The starting design is a 78-residue minibinder that lays its first and third helices against a macro domain-containing protein, mostly over the target's loops.

Target sequence: MNAFHQDGSRPAADQIFVFGSNLSGIHGGGAARAAYDYYGAEWGVRGSVGMTGHCYAIPTKAEGITHTLDLDDIRVFIDAFVAYTKAHPNLKFFVTRVGCGLAGLKDEDIAPMFKGAVNCDFAEEWKPYLE

Starting design: QSRDEEIKEVELRSLQHMKDEIEEKLKKNPDELSDDERERAEEQIRLIREVQEKIKGSDDVEEQKKFIFYLYDKFDNN

Predicted complex (target, then binder):
């Protein structure tokens, strides 16, 4: 059963911080900067996709960060995350509004892609799309 | 050191992609940009070049990250 967190909440110590990344792993702003500053996200290629530090990176932007990826490309990465949550039932995830900050994507386009993920704590704004 | 060199290359490539996209915008539809939009894009290009040169001259990855944070802050605040 998934949970929902209020805006401004911080992940619990046992929750993996899930954030939107660029394909270069250059965490210069937004949730990616928080992941780098506070949760151990790696810098460069190793920080671009999947588990990094106490985080999980889901790419939403290309290598230069000025170009948001197509939703079909992002869905591939989100599907991998959803599968990862099912394959690791002992892990807990604190999920940001991936892609809905600096990447400029809409909640209604992104949130439904997370259906089927387990042990996730999603943003309260995503509740209408995931319940 | 090989890892530090890889990181530097990734940083410089990322900045180059940013710069190329802005330059393409300026070239593709020059009559559709206001004077303010053009001036902002030209300033962004100058900032990216400045940071690229600082990164090229730096062997310290932590210093390189500070230059990148400065660049992103300028983009978000302009």
């Amino acid at each position: 059963m998934n949970a929902f967190h209020q805006d401004g909440s911080r992940p619990a110590a046992d929750q993996i911080f899930v954030f939107g990344s660029n394909l270069s792993g250059i965490h210069g702003g937004g949730a990616a900067r928080a992941a780098y500053d506070y949760y151990g996200a790696e810098w460069g290629v190793r920080g671009s996709v999947g588990m990094t530090g106490h985080c999980y990176a889901i790419p939403t932007k290309a290598e230069g960060i000025t170009h948001t990826l197509d939703l079909d490309d992002i869905r591939v990465f989100i599907d991998a995350f959803v599968a990862y949550t099912k394959a690791h039932p002992n892990l807990k995830f604190f999920v940001t509004r991936v892609g809905c900050g600096l990447a400029g994507l809409k909640d209604e386009d992104i949130a439904p892609m997370f259906k089927g993920a387990v042990n996730c704590d999603f943003a309260e704004e995503w509740k209408p799309y995931l319940e | 050191q090989s890892r530090d060199e890889e990181i530097k290359e990734v940083e410089l490539r990322s900045l180059q992609h940013m710069k190329d996209e802005i330059e393409e915008k300026l070239k593709k539809n020059p009559d559709e940009l206001s004077d303010d939009e053009r001036e902002r894009a030209e300033e962004q290009i100058r900032l990216i070049r400045e940071v690229q040169e600082k990164i090229k001259g730096s062997d310290d990855v932590e210093e390189q990250k500070k230059f990148i944070f400065y660049l992103y802050d300028k983009f978000d605040n302009n």

On the binder's first helix, Val10 rests on target Ser24, Ile26 and Gly44, and Glu11 hydrogen-bonds to target Trp43. Further along that helix, Ser14, His17, Met18 and Glu21 follow the target loop from Glu63 to His67. On the third helix, Lys65, Ile68 and Phe69 gather around target Trp43, while Tyr72 lies against target Gly28 and Ile65. All structures and effects on binding here are computed predictions, not measurements.

The first variant, R13D, raises predicted affinity. Binder Arg13 only grazes target Glu63, whereas Asp13 forms a salt bridge with target Arg46. Replacing a positive charge with a negative one beside that arginine probably explains the gain, and the swap is kept.

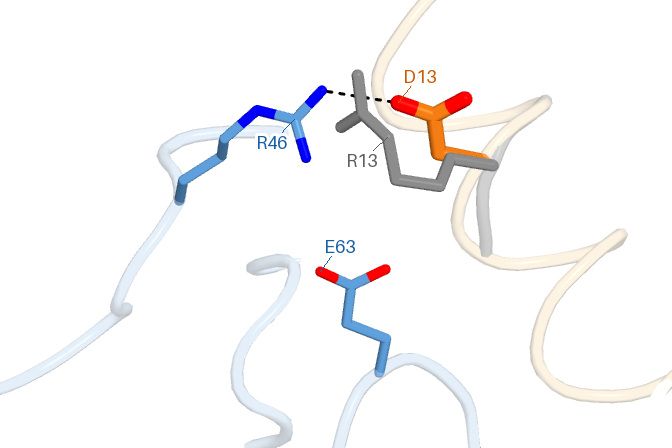
R13D near target Arg46 and Glu63, with the old side chain gray, the new one orange and target residues blue. Here and below, any dashes link polar atoms that lie close in one sampled model; only those that persist from model to model count as bonds in the text.

With S14K+I68L+D76P, predicted affinity falls sharply. Beforehand, Ser14 hydrogen-bonds to the backbone of target Gly64, Ile68 sits on target Ile26 and Trp43, and Asp76 brushes target Leu102. The variant cannot be placed reliably on the target. A long lysine may crowd the loop, or proline may disturb the helix, but neither is tested alone.

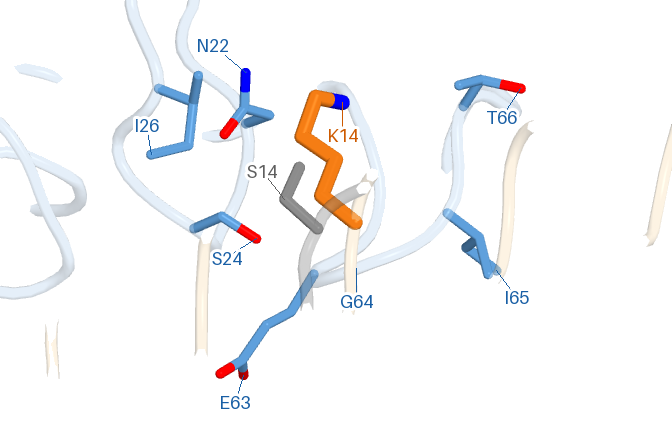
S14K among target Ser24, Ile26 and the Glu63 to Thr66 stretch.

E11L+H17R+E21K is a poorer predicted binder than the best design so far. Leu11 trades the hydrogen bond to target Trp43 for contact with target Ile26. Arg17 no longer holds target Glu63, Lys21 lets go of target Thr66 and His67, and the binder shifts position. Any of these losses could contribute.

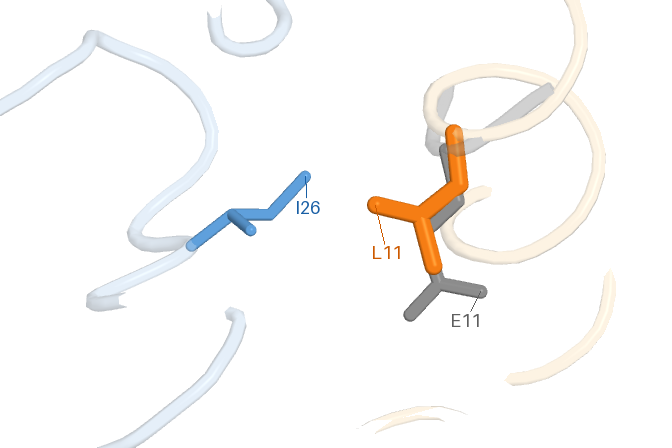
E11L beside target Ile26, with the old binder laid onto the new pose.

E6R gives a better predicted binder and joins R13D. Neither glutamate nor arginine at this first-helix position makes a lasting target contact, and binder Arg3 loses its hydrogen bond to the backbone of target Trp43. The contacts do not explain the gain.

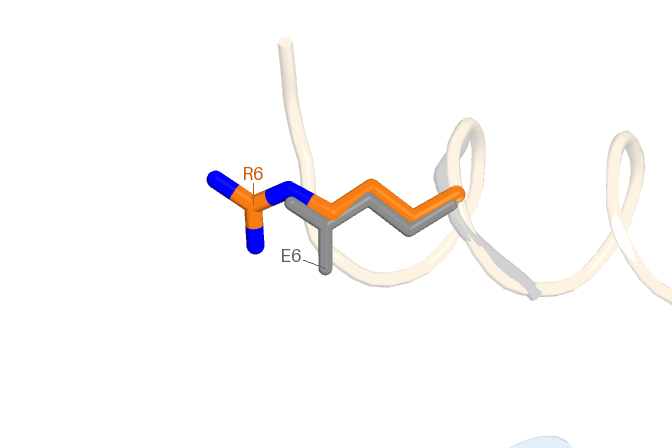
E6R, with no target residue close enough to draw.

E11M+D13Y+E21D lowers predicted affinity by a wide margin. Met11 touches target Trp43 without the hydrogen bond, and Tyr13 leans on target Glu63 in place of the salt bridge. Asp21 keeps the bond to target Thr66 but loses target His67. The loss of several polar links is a plausible cause, though their shares cannot be separated.

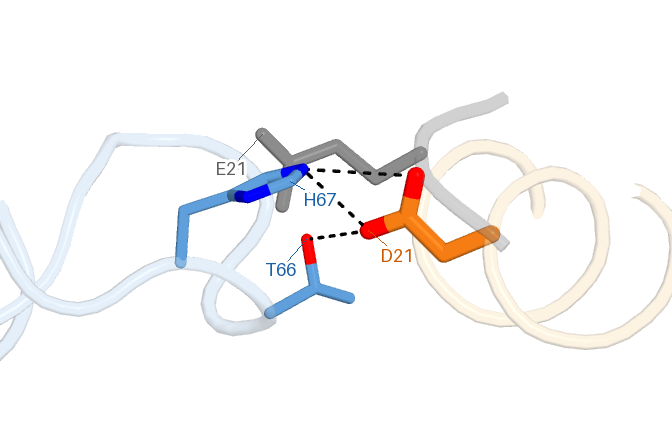
E21D beside target Thr66 and His67.

Y72S makes a much poorer predicted binder. Tyr72 spans target Gly28 and Ile65, while the small serine reaches only the glycine. The binder's Met18, Ile22 and Phe75 also lose contacts with target Gly64, Thr66 and Ile65, respectively, suggesting that the ring helps seat both helices against this loop.

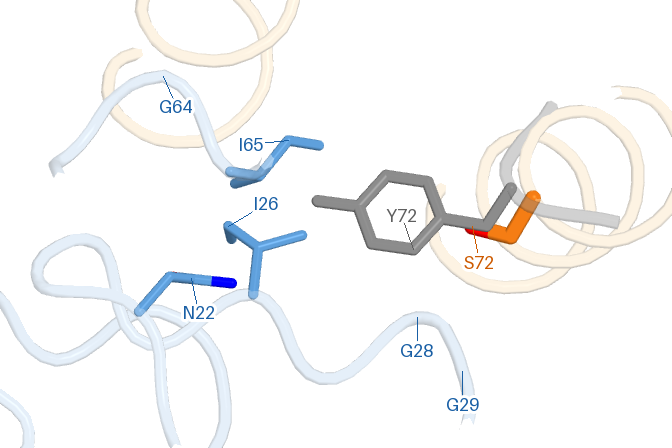
Y72S with target Ile26, Gly28, Gly64 and Ile65.

Predicted affinity falls with Y72F. Phe72 retains target Gly28 and Ile65 and adds target Leu102, yet binder Ile22 and Phe75 again come away from the loop. The drop is smaller than with serine, so the ring seems to do part of the job, with the hydroxyl perhaps helping to position it.

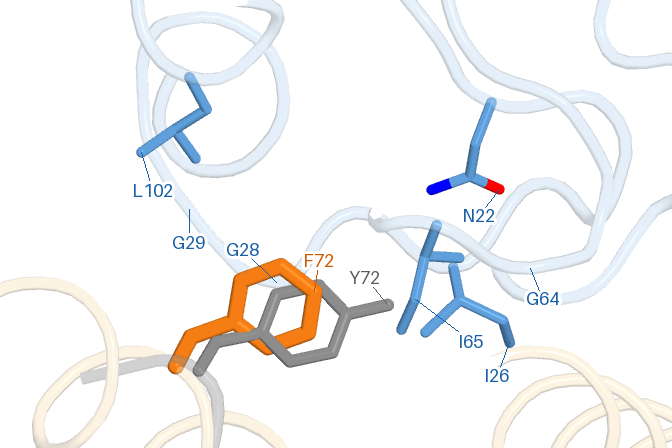
Y72F with target Gly28, Ile65 and Leu102.

K65Y brings a steep fall in predicted affinity. Binder Lys65 lies along target Tyr36 and Trp43 and hydrogen-bonds to the former, whereas the variant has no dependable modelled placement. Lysine's flexible stem and polar tip may fit these aromatic residues in a way a rigid ring cannot.

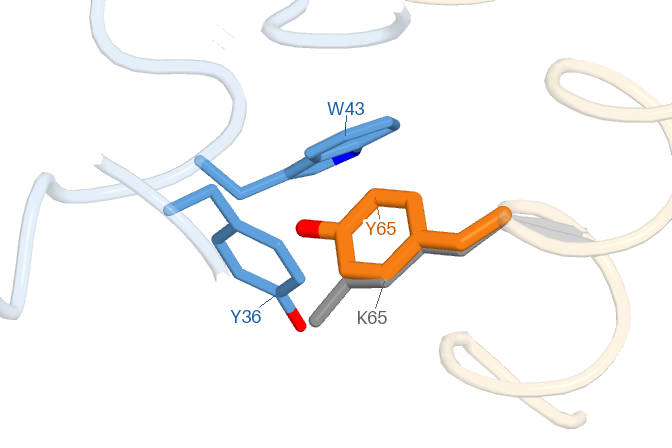
K65Y beside target Tyr36 and Trp43, with the variant laid onto the earlier design's pose.

The M18L variant is a far poorer predicted binder. Met18 stretches across target Gly64, Ile65 and Thr66. Leu18 misses the glycine, and binder Ile22 loses target Thr66. Since leucine is also hydrophobic, methionine's longer, unbranched shape is probably what matters.

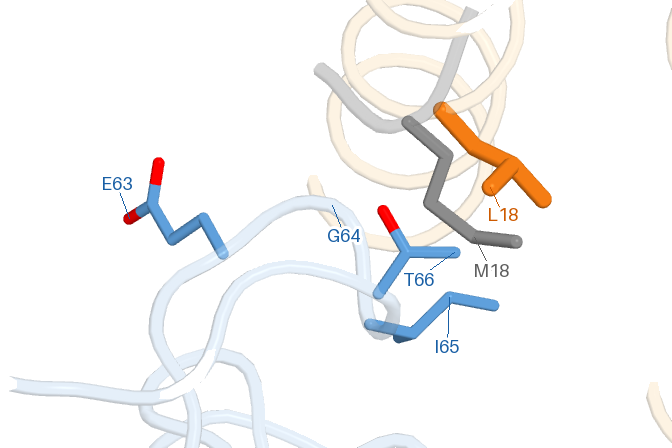
M18L against target Glu63, Gly64, Ile65 and Thr66.

With M18H, predicted affinity also drops heavily. Of methionine's partners, His18 keeps only target Thr66, and the binder's His17, Ile22 and Pha75 lose loop contacts too. A rigid, polar ring appears no better able than leucine to follow this surface.

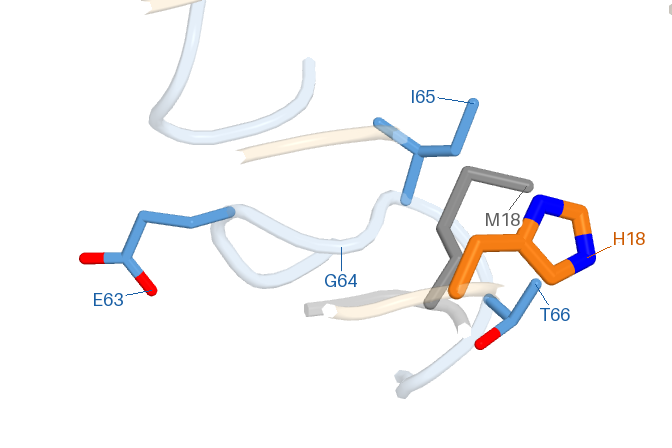
M18H against target Glu63, Gly64, Ile65 and Thr66.

Predicted affinity rises with H17F. Binder His17 touches target Glu63 alone, while Phe17 also reaches target Ala62 and His67. The larger, nonpolar ring likely covers more of the loop. The best design so far now carries E6R+R13D+H17F.

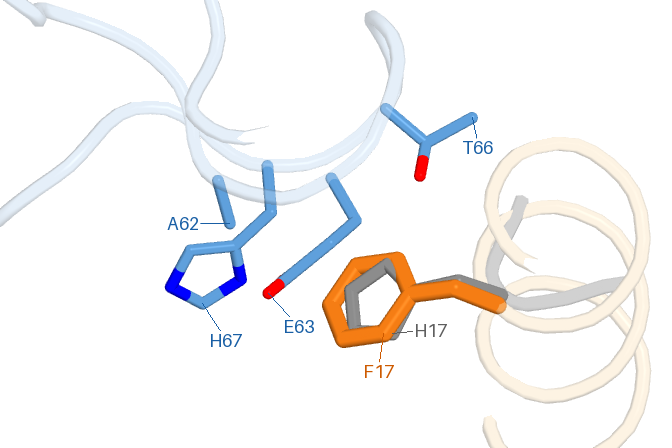
H17F with target Ala62, Glu63, Thr66 and His67.

I7L+I68T+D76H is a much poorer predicted binder. Leu7 makes fuller contact with target Trp43 than Ile7 does, and His76 touches target Leu102 just as Asp76 now does. Thr68 keeps target Trp43 but loses target Ile26. A smaller, polar residue on that hydrophobic patch is a reasonable suspect, although no variant isolates it.

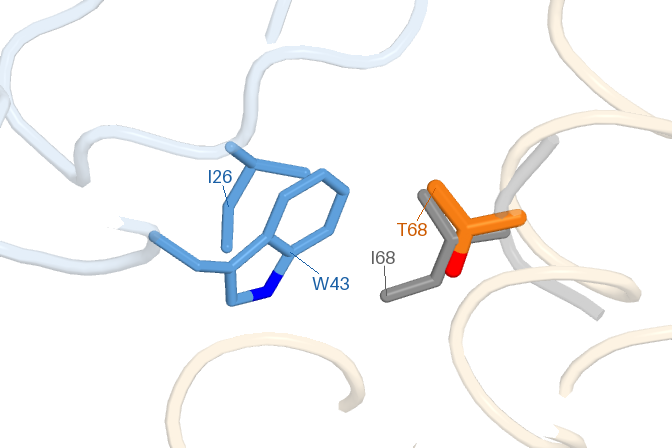
I68T beside target Ile26 and Trp43.

D76E leaves predicted affinity about level. Both acidic side chains rest on target Leu102, so the extra length seems to add nothing near the end of the third helix. The binder keeps Asp76.

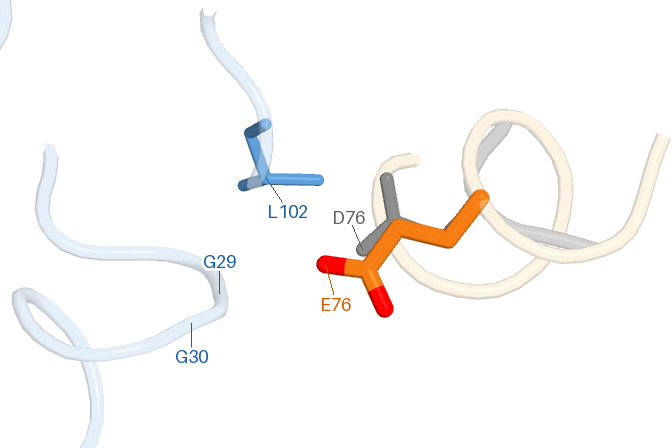
D76E near target Gly29, Gly30 and Leu102.

Y72F, now made in the design containing Phe17, sends predicted affinity sharply down. Phe72 still meets target Gly28 and Ile65, so the changes lie elsewhere. Binder Ser14 switches its hydrogen bond from target Gly64 to target Ser24, and Phe17 loses target Ala62 and His67. Those are the contacts H17F introduced, which may be why removing the hydroxyl costs more here.

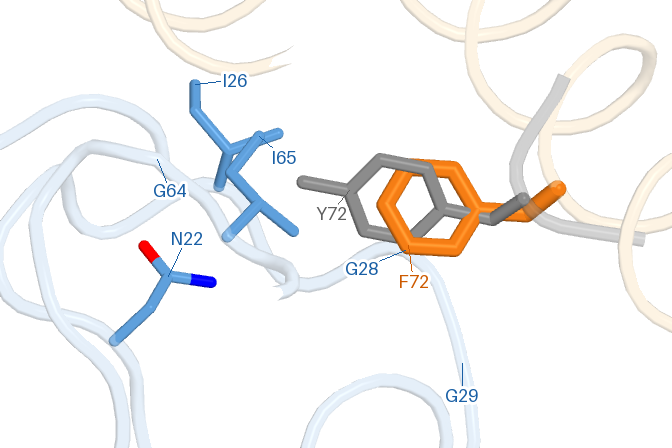
Y72F with target Ile26, Gly28, Gly64 and Ile65.

E11T+D13R+D76N yields a far poorer predicted binder. Thr11 gives up the hydrogen bond to target Trp43, Arg13 gives up the salt bridge to target Arg46, and Asn76 only skims target Leu102. Binder Val10 also loses target Ser24, Ile26 and Gly44. Undoing R13D probably contributes, but the other swaps may as well.

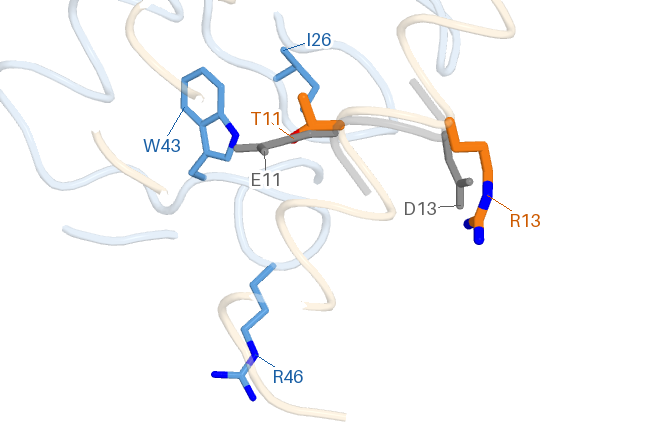
E11T and D13R with target Ile26, Trp43 and Arg46.

With E9D, predicted affinity is essentially unchanged. Either acid lies at the fringe of target Arg46, and the swap preserves the charge, so little effect is expected. It is not carried forward.

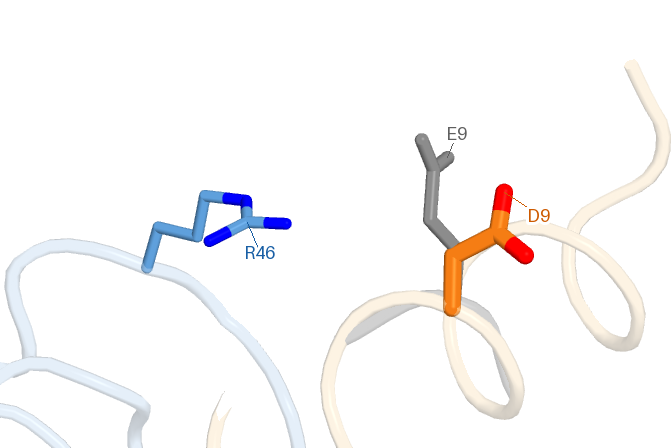
E9D near target Arg46.

E11V causes a large fall in predicted affinity, and no reliable bound arrangement emerges. Valine cannot make Glu11's hydrogen bond to target Trp43. This lone swap shows that the position matters in the predictions, and the missing bond is a likely reason, since the leucine, methionine and threonine variants all lack it too.

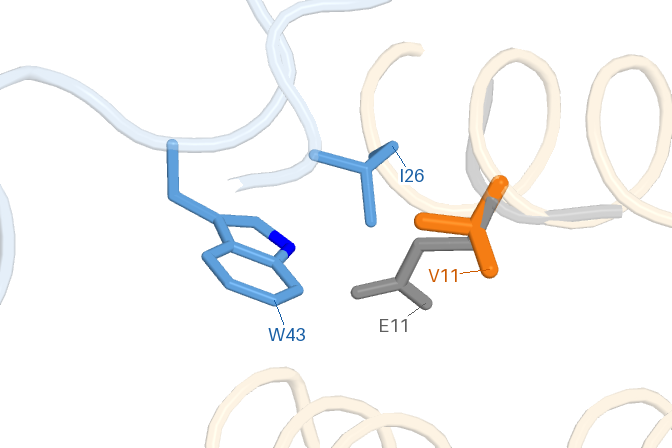
E11V beside target Ile26 and Trp43.

E21D+I22L+F75I is a better predicted binder, and all three swaps are kept. Asp21 preserves the hydrogen bonds to target Thr66 and His67, Leu22 stays on target Thr66, and Ile75 stays on target Ile65. Binder Lys25 gains a hydrogen bond to the backbone of target Thr66, while Phe17 loses target His67. The reshaped side chains may let the loop settle more snugly, but none can be credited alone.

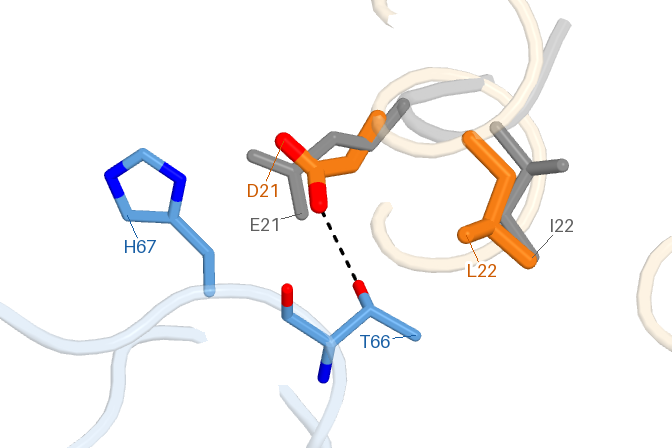
E21D and I22L beside target Thr66 and His67.

The best design overall carries E6R+R13D+H17F+E21D+I22L+F75I. It is a far better predicted binder than the starting design, and its interface is modelled with confidence.

Final design: QSRDERIKEVELDSLQFMKDDLEEKLKKNPDELSDDERERAEEQIRLIREVQEKIKGSDDVEEQKKFIFYLYDKIDNN

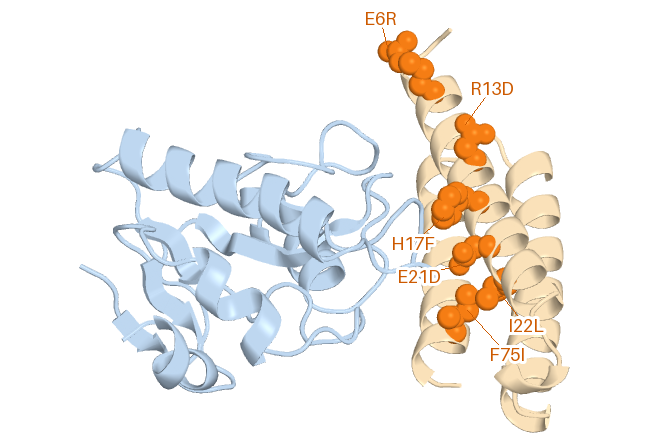
The whole final complex, with the target pale blue, the binder pale orange and side chains that differ from the start as orange spheres.

The predictions favor a binder that holds both the patch around target Trp43 and the target loop from Ala62 to His67. At the patch, they favor binder Glu11 as a hydrogen-bond acceptor and Lys65 alongside target Tyr36, with hydrophobic cover from the binder's Ile68 and Phe69, the latter never varied. Nearby, aspartate at binder position 13 complements target Arg46.

At the loop, they favor the binder's flexible Met18, aromatic Phe17 and Tyr72 with its hydroxyl intact. A small polar residue at binder position 14, an acid at 21 and hydrophobic residues at 22 and 75 also fit, though that evidence comes only from combined swaps. Binder positions 9 and 76 accept either acid, and Arg6 is favored without an evident contact. The changes to avoid are those that remove the hydrogen bond at 11, put a positive charge at 13, replace Met18 with a branched or ring side chain, put tyrosine at 65, or trim Tyr72 even by its hydroxyl.